Student: The target is a DUF1330 domain-containing protein from Pseudomonadota. Its site spans a helical face and neighboring strands.

Target sequence: MSDKVYVIANFEISNSEEFRNYEKGFFGILKKHGGEFITFDDTPEKIEGEELKGRVAMWTFNSKNEFDSWYNDEEYQKLSKDHRHPNSVMHNLSVIKSLG

Starting 64-residue minibinder: SEPERVRRMAHREAAKVAGDPKKIYAIFNNLDVFELGTPEQRREAVAELERMGREIDADLAAQQ

Predicted complex (target, then binder):
Amino acid sequence: MSDKVYVIANFEISNSEEFRNYEKGFFGILKKHGGEFITFDDTPEKIEGEELKGRVAMWTFNSKNEFDSWYNDEEYQKLSKDHRHPNSVMHNLSVIKSLG
Amino acid sequence: SEPERVRRMAHREAAKVAGDPKKIYAIFNNLDVFELGTPEQRREAVAELERMGREIDADLAAQQ
Repeated sequence: MSDKVYVIANFEISNSEEFRNYEKGFFGILKKHGGEFITFDDTPEKIEGEELKGRVAMWTFNSKNEFDSWYNDEEYQKLSKDHRHPNSVMHNLSVIKSLG
Repeated sequence: SEPERVRRMAHREAAKVAGDPKKIYAIFNNLDVFELGTPEQRREAVAELERMGREIDADLAAQQ
């Protein structure tokens, strides 16, 4: 039985140079909580429905608890406040359950 | 496009070495050089990212 969760994010980057500082710190904090980066796409192709705005990125954690530990990590929150929030617009950040 | 390909390459390699901040910084510094540099610097940055990717793959394959 898998407790794995997937994280889906859709966001627009308004200042790529400054956002890079978030990217540089993202991977290490993700790894600290057992997370793994899956992919991103800056130009997702719409097939049906509303257009996604900007980048879609996906990563995963072994459980919701590890997602919570990551998201509530003071180091992550500082990285996010300093570099993600002022340089992007988050349209959707969601946690998706695994089928097992 | 070449810029998209290089950005994706950098993120793919960073994910493989997520626990090593020196390698992560080196990868993204090369991406910065690609995005901001002269044509020669861009070619060198791509070559370095590709070399780093081969080294990372070899290191991972050597782990048992």

How do they meet?

Tutor: The binder's first helix lies against target F27, F37 and F40, while its second faces target R20 and K24. All structures and binding effects here are predictions, not experimental findings.

Student: Is the binder mutant A18Q/Y25F poorer than the starting design?

Tutor: Yes, it is predicted to bind far more poorly. Binder loop residue A18 touches target F27 and K31, and binder Y25 rests against target K24. The mutant has no reliable pose to show which mutation matters.

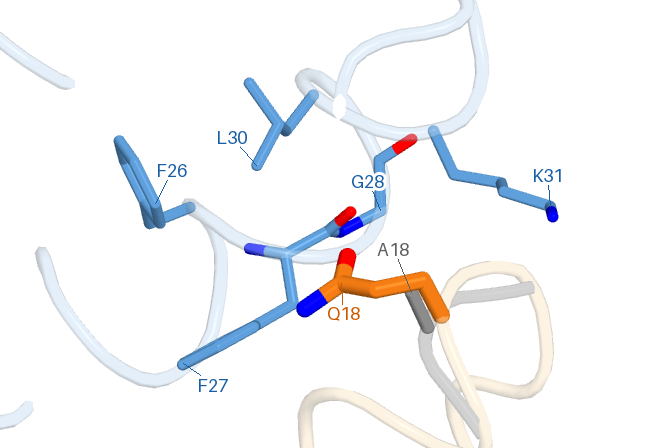
A18Q overlaid on the earlier pose, with the old side chain gray, the new one orange, and target residues including F27 and K31 blue. Throughout, dashed lines are the polar contacts of just the one model drawn; only those that persist from model to model count as bonds in the text.

Student: Would E4R/H11F/R54Q be a step backward?

Tutor: No, a predicted step forward, making it the running best. In helix 1, R4 replaces a like-charge pairing with a salt bridge to target D41 and hydrogen-bonds to target T43. Binder F11 loses histidine's hydrogen bond to target E23 but packs against target E23, F27, F37 and F40, plausibly suiting that aromatic patch. Binder position 54, in helix 3, makes no lasting contact either way. No single mutation can take the credit.

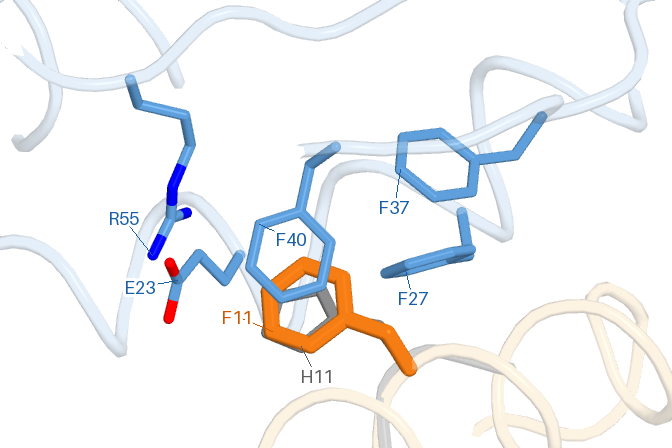
H11F beside target E23, F27, F37 and F40.

Student: Would F11A/F28W/L31A help or hurt the interaction?

Tutor: Hurt badly, the prediction says, with no dependable pose. Alanines probably strip away binder F11's aromatic packing and L31's contact with target R20. Tryptophan may crowd binder F28's place against target R20, E23, K24 and F27.

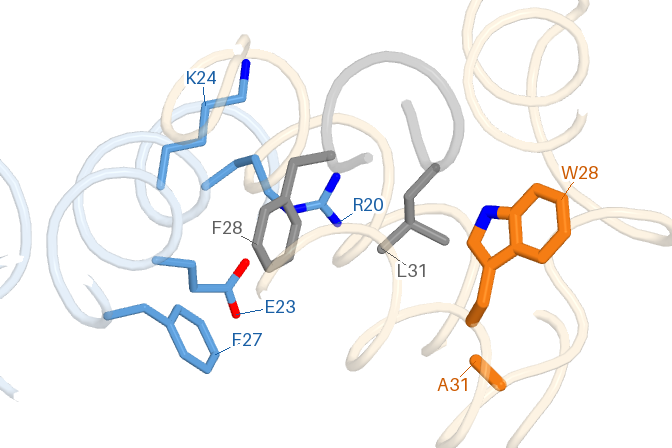
F28W and L31A overlaid on the earlier pose, near target R20, E23, K24 and F27.

Student: After A15W/D32W, does the binder bind more or less avidly?

Tutor: Far less avidly, by prediction, and its placement is uncertain. Tryptophan may be too large where binder A15 meets target F37, and it cannot reproduce binder D32's salt bridges to target R20 and K24.

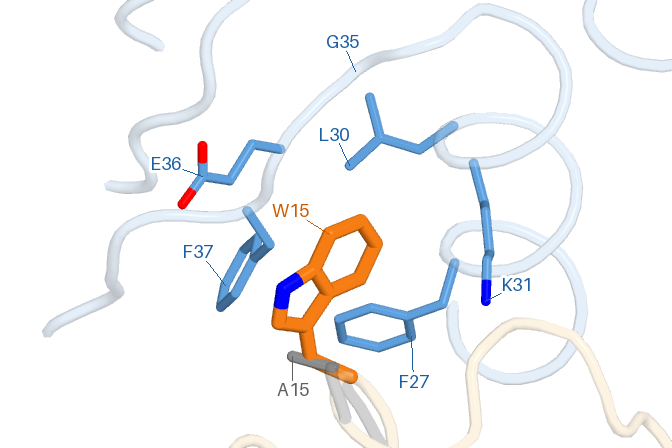
A15W near target F27, K31 and F37.

Student: Is A14F/I24E predicted to bind more strongly?

Tutor: No, much more weakly, without a trustworthy pose. Binder A14 sits against target F27, perhaps leaving no room for a ring. Glutamate also replaces binder I24's hydrophobic surface against target K24.

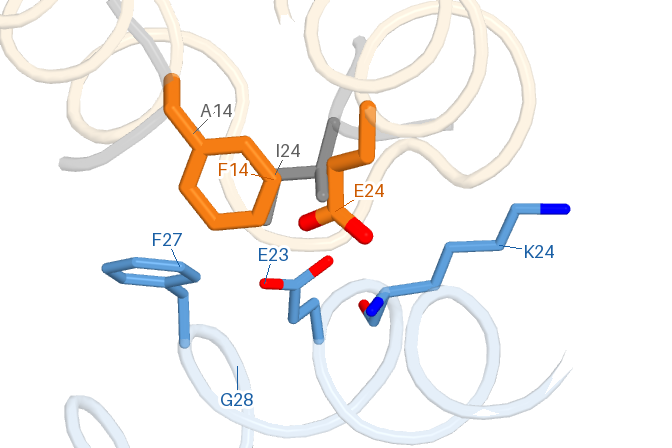
A14F and I24E near target K24 and F27.

Student: Is R4S/R8L a poorer binder than the running best?

Tutor: Yes, far poorer in the prediction. Binder S4 loses arginine's links to target D41 and T43, while binder L8 still touches target F40. Leucine may be an inadequate substitute for that long, polar side chain, but the effects aren't separated.

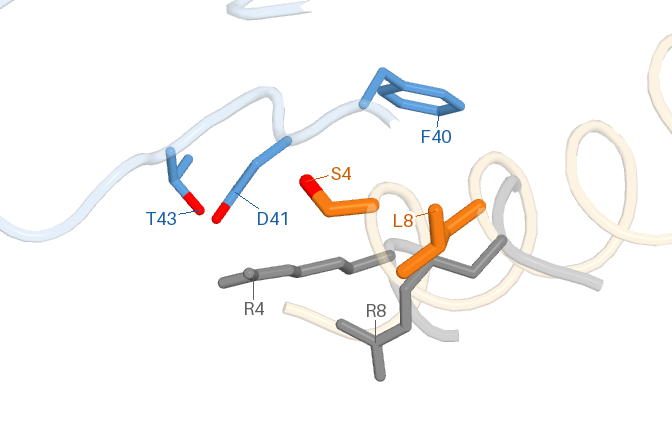
R4S and R8L near target F40, D41 and T43.

Student: Would R4Y/A14P/D32R be a step backward?

Tutor: Yes, predicted binding worsens sharply, and no clear pose emerges. Tyrosine cannot keep the salt bridge to target D41, proline may distort helix 1 beside target F27, and binder R32 would bring positive charge toward target R20 and K24.

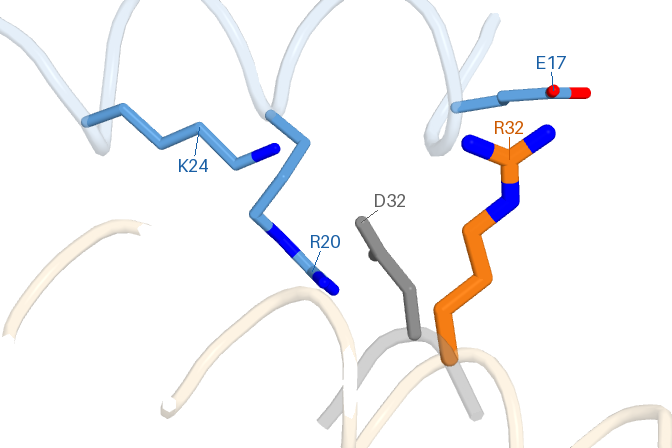
D32R overlaid on the earlier pose, near target E17, R20 and K24.

Student: Would R7I/A14E help or hurt?

Tutor: It is predicted to hurt greatly, leaving the pose unresolved. Isoleucine cannot replace binder R7's salt bridge to target D42, and glutamate may press a charge against target F27.

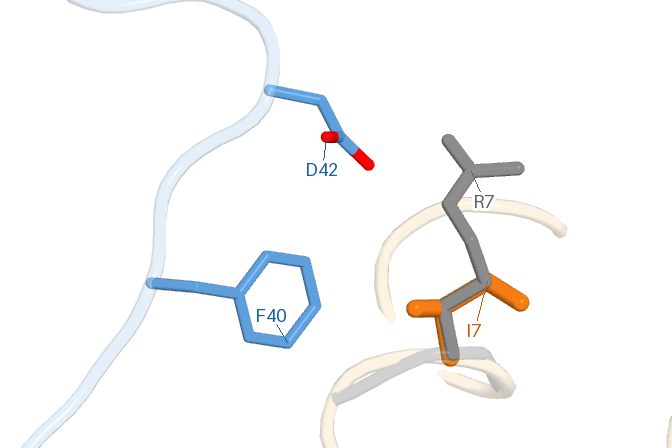
R7I overlaid on the earlier pose, near target F40 and D42.

Student: After R4T/R8F, is binding more or less avid?

Tutor: Much less avid, as modelled. The binder gives up the arginines that meet target D41, T43 and F40. Without a credible pose, whether the new ring reaches target F40 is unknown.

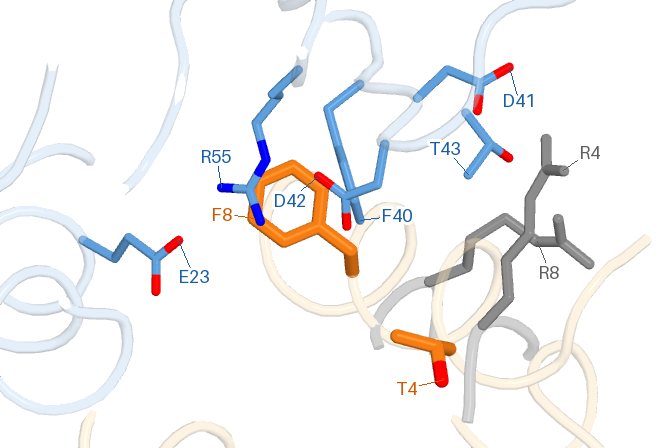
R4T and R8F overlaid on the earlier pose, near target F40, D41 and T43.

Student: Is R4E/L36R predicted to bind more strongly?

Tutor: Yes, and it becomes the running best. In helix 2, L36 has no steady contact, whereas R36 packs against target E17 and forms a salt bridge with it, despite nearby target R20. That may outweigh restoring binder E4, which loses the links to target D41 and T43. The position 4 salt bridge appears dispensable here.

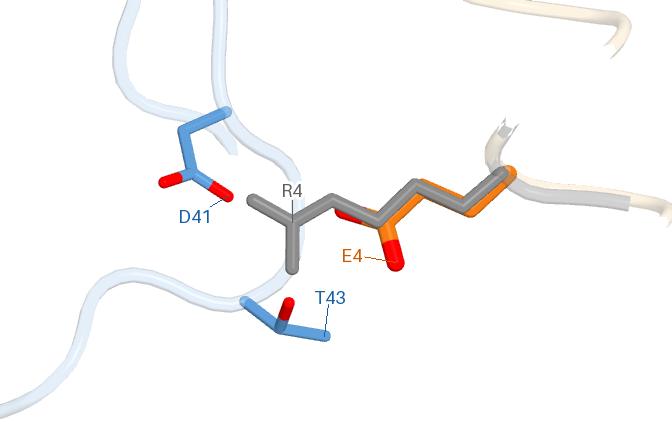
R4E beside target D41 and T43.

Student: Is A18M/R36Y a poorer binder?

Tutor: No, it is predicted to be about equivalent, so the running best stays. Binder M18 adds contacts with target L30 and E36, while binder Y36 touches target E17 without the salt bridge. A gain and a loss may cancel.

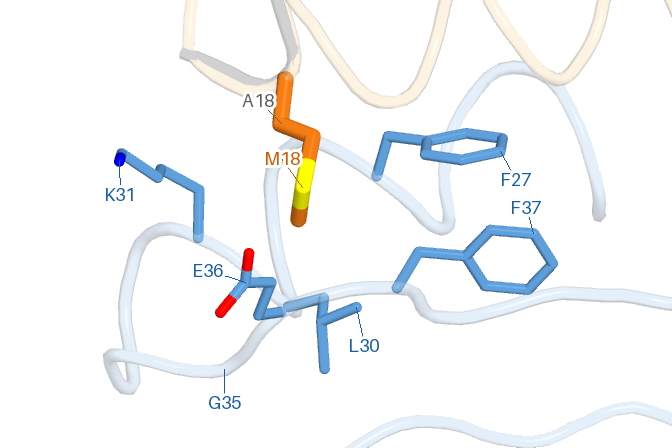
A18M near target F27, L30, K31 and E36.

Student: Would R7Y/F28P/D32S be a step backward?

Tutor: Yes, a large predicted one, with no convincing pose. The binder loses charges that pair with target D42, R20 and K24. Proline also removes binder F28's broad packing surface and probably disrupts helix 2.

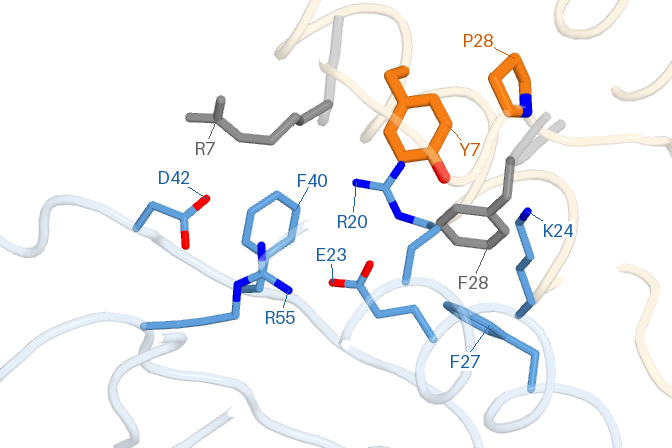
F28P and R7Y overlaid on the earlier pose, near target K24, F27, F40 and D42.

Student: Would F28M/D32F help or hurt?

Tutor: Hurt considerably, according to the prediction, which cannot place the binder reliably. Flexible methionine may fill binder F28's space less well, and phenylalanine offers no charge to target R20 and K24.

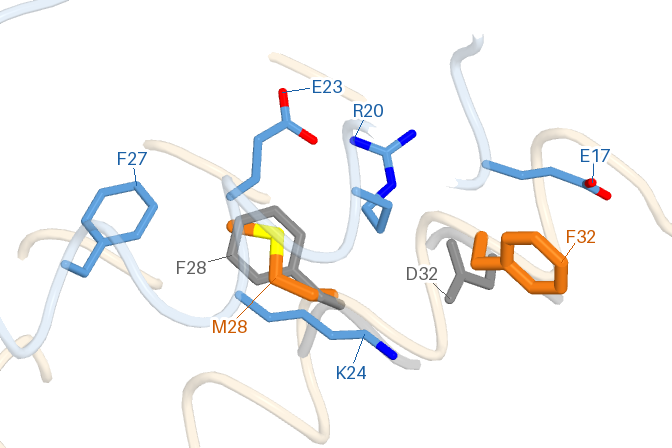
F28M and D32F near target R20, E23, K24 and F27.

Student: After E4S/G19Q/D32G, does it bind more or less avidly?

Tutor: Far less avidly, the modelling suggests. Binder S4 makes no steady contact, and loop position 19 still only grazes target K31. Binder G32 loses both salt bridges, and binder L31 loses its packing against target R20, so helix 2 is the likelier problem.

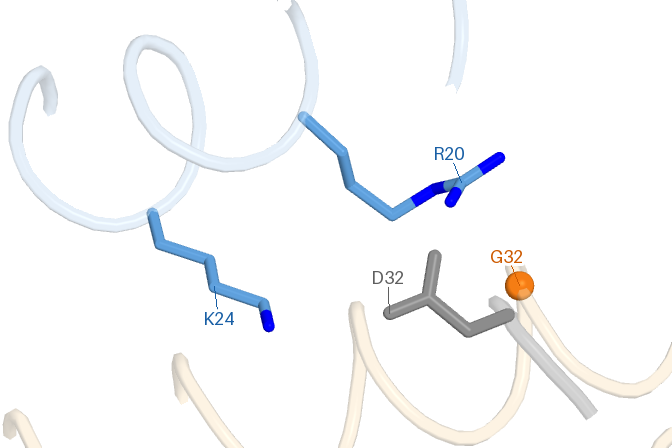
D32G beside target R20 and K24.

Student: Is A18L/D32Q predicted to bind more strongly?

Tutor: No, far more weakly. Binder L18 keeps alanine's partners, but Q32 trades two salt bridges for a hydrogen bond to target K24, which also loses contact with binder I24. Polarity without charge seems insufficient there.

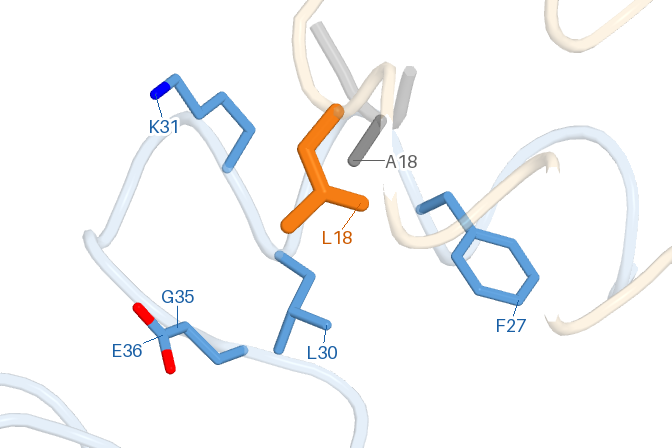
A18L near target F27 and K31.

Student: Is R7H/G19D/L31Y a poorer binder?

Tutor: Yes, it is expected to be much poorer. Binder H7 only brushes target E23, D42 and R55, losing the salt bridge, which may contribute. Binder D19 still grazes target K31, and binder Y31 keeps contact with target R20. Elsewhere, binder A15 shifts from target F37 to F27, and binder I24 loses target F27.

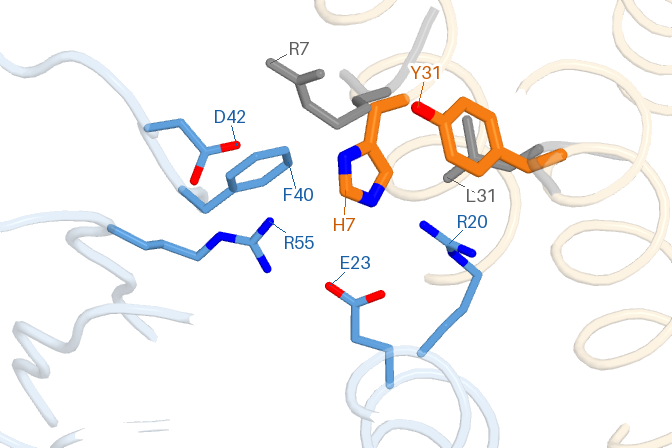
R7H and L31Y near target R20, E23, D42 and R55.

Student: Would R8V/R36A be a step backward?

Tutor: Yes, computed binding falls steeply. Binder V8 still touches target F40 but loses arginine's hydrogen bond to its backbone, and binder A36 no longer reaches target E17. Either loss could matter.

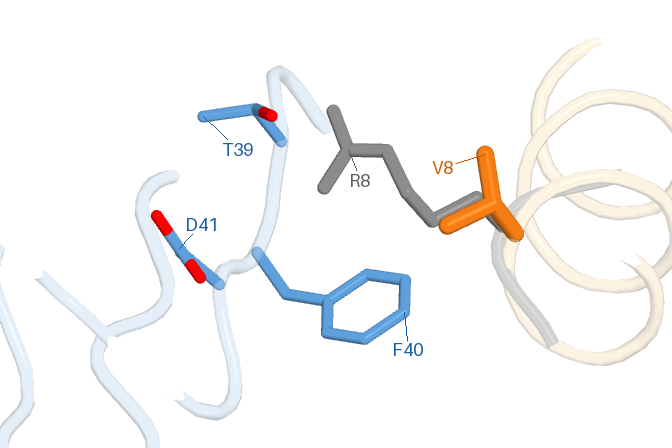
R8V beside target T39, F40 and D41.

Student: Would R7E/I24V help or hurt?

Tutor: Help, by prediction, and it becomes the running best. Binder E7 swaps a salt bridge with target D42 for one with target R55 and packs against target F40, possibly offsetting its closeness to acidic target E23 and D42. Binder V24 keeps contact with target F27 but loses target K24. Neither mutation is tested alone.

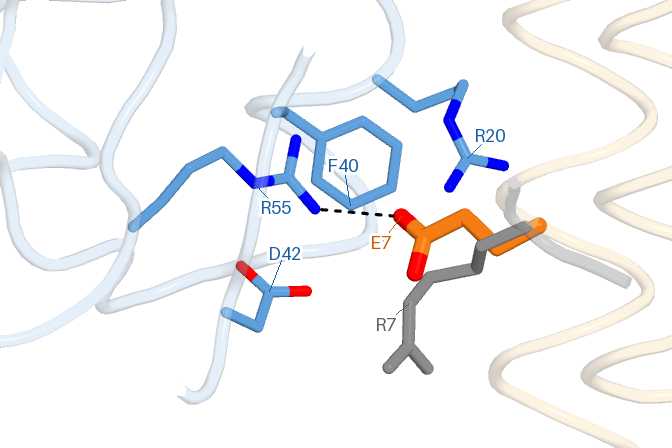
R7E near target F40, D42 and R55.

Student: Which design is best overall?

Tutor: That last mutant, predicted to bind far better than the start, with a confidently modelled interface. It carries R7E, H11F, I24V, L36R and R54Q, with position 4 back to glutamate.

Final sequence: SEPERVERMAFREAAKVAGDPKKVYAIFNNLDVFERGTPEQRREAVAELERMGQEIDADLAAQQ

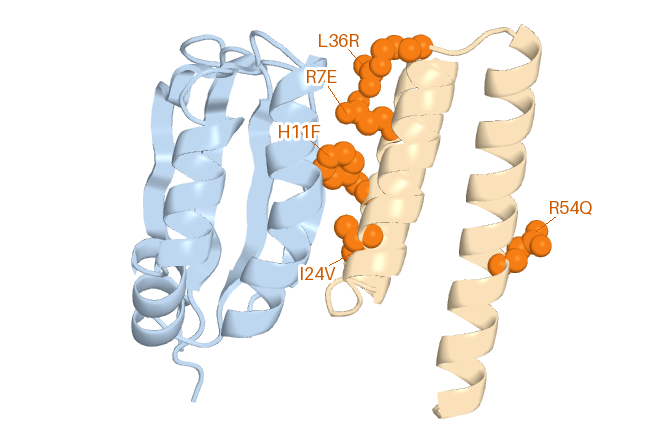
The final complex, with the target pale blue, the binder pale orange, and side chains that differ from the start as orange spheres.

Student: What does this target want from a binder?

Tutor: The predictions favor a hydrophobic center with charged edges, though grouped mutations make each preference an inference. Binder F11 covers target F27, F37 and F40, while binder F28 lies along the target helix, with V24 and a small A14 also meeting target F27.

At one edge, they favor acidic binder D32 facing target R20 and K24, supported by binder N29, L31 and E35, with binder R36 reaching target E17. At the other, binder R8 hydrogen-bonds to the backbone of target F40, and binder position 7 suits a side chain that can form a salt bridge, as glutamate does with target R55.

They disfavor proline in the interface helices, bulky residues at binder positions 14 and 15, and losing binder R8 or either central phenylalanine. Above all, they favor keeping binder D32: every mutant replacing it is predicted to bind far worse.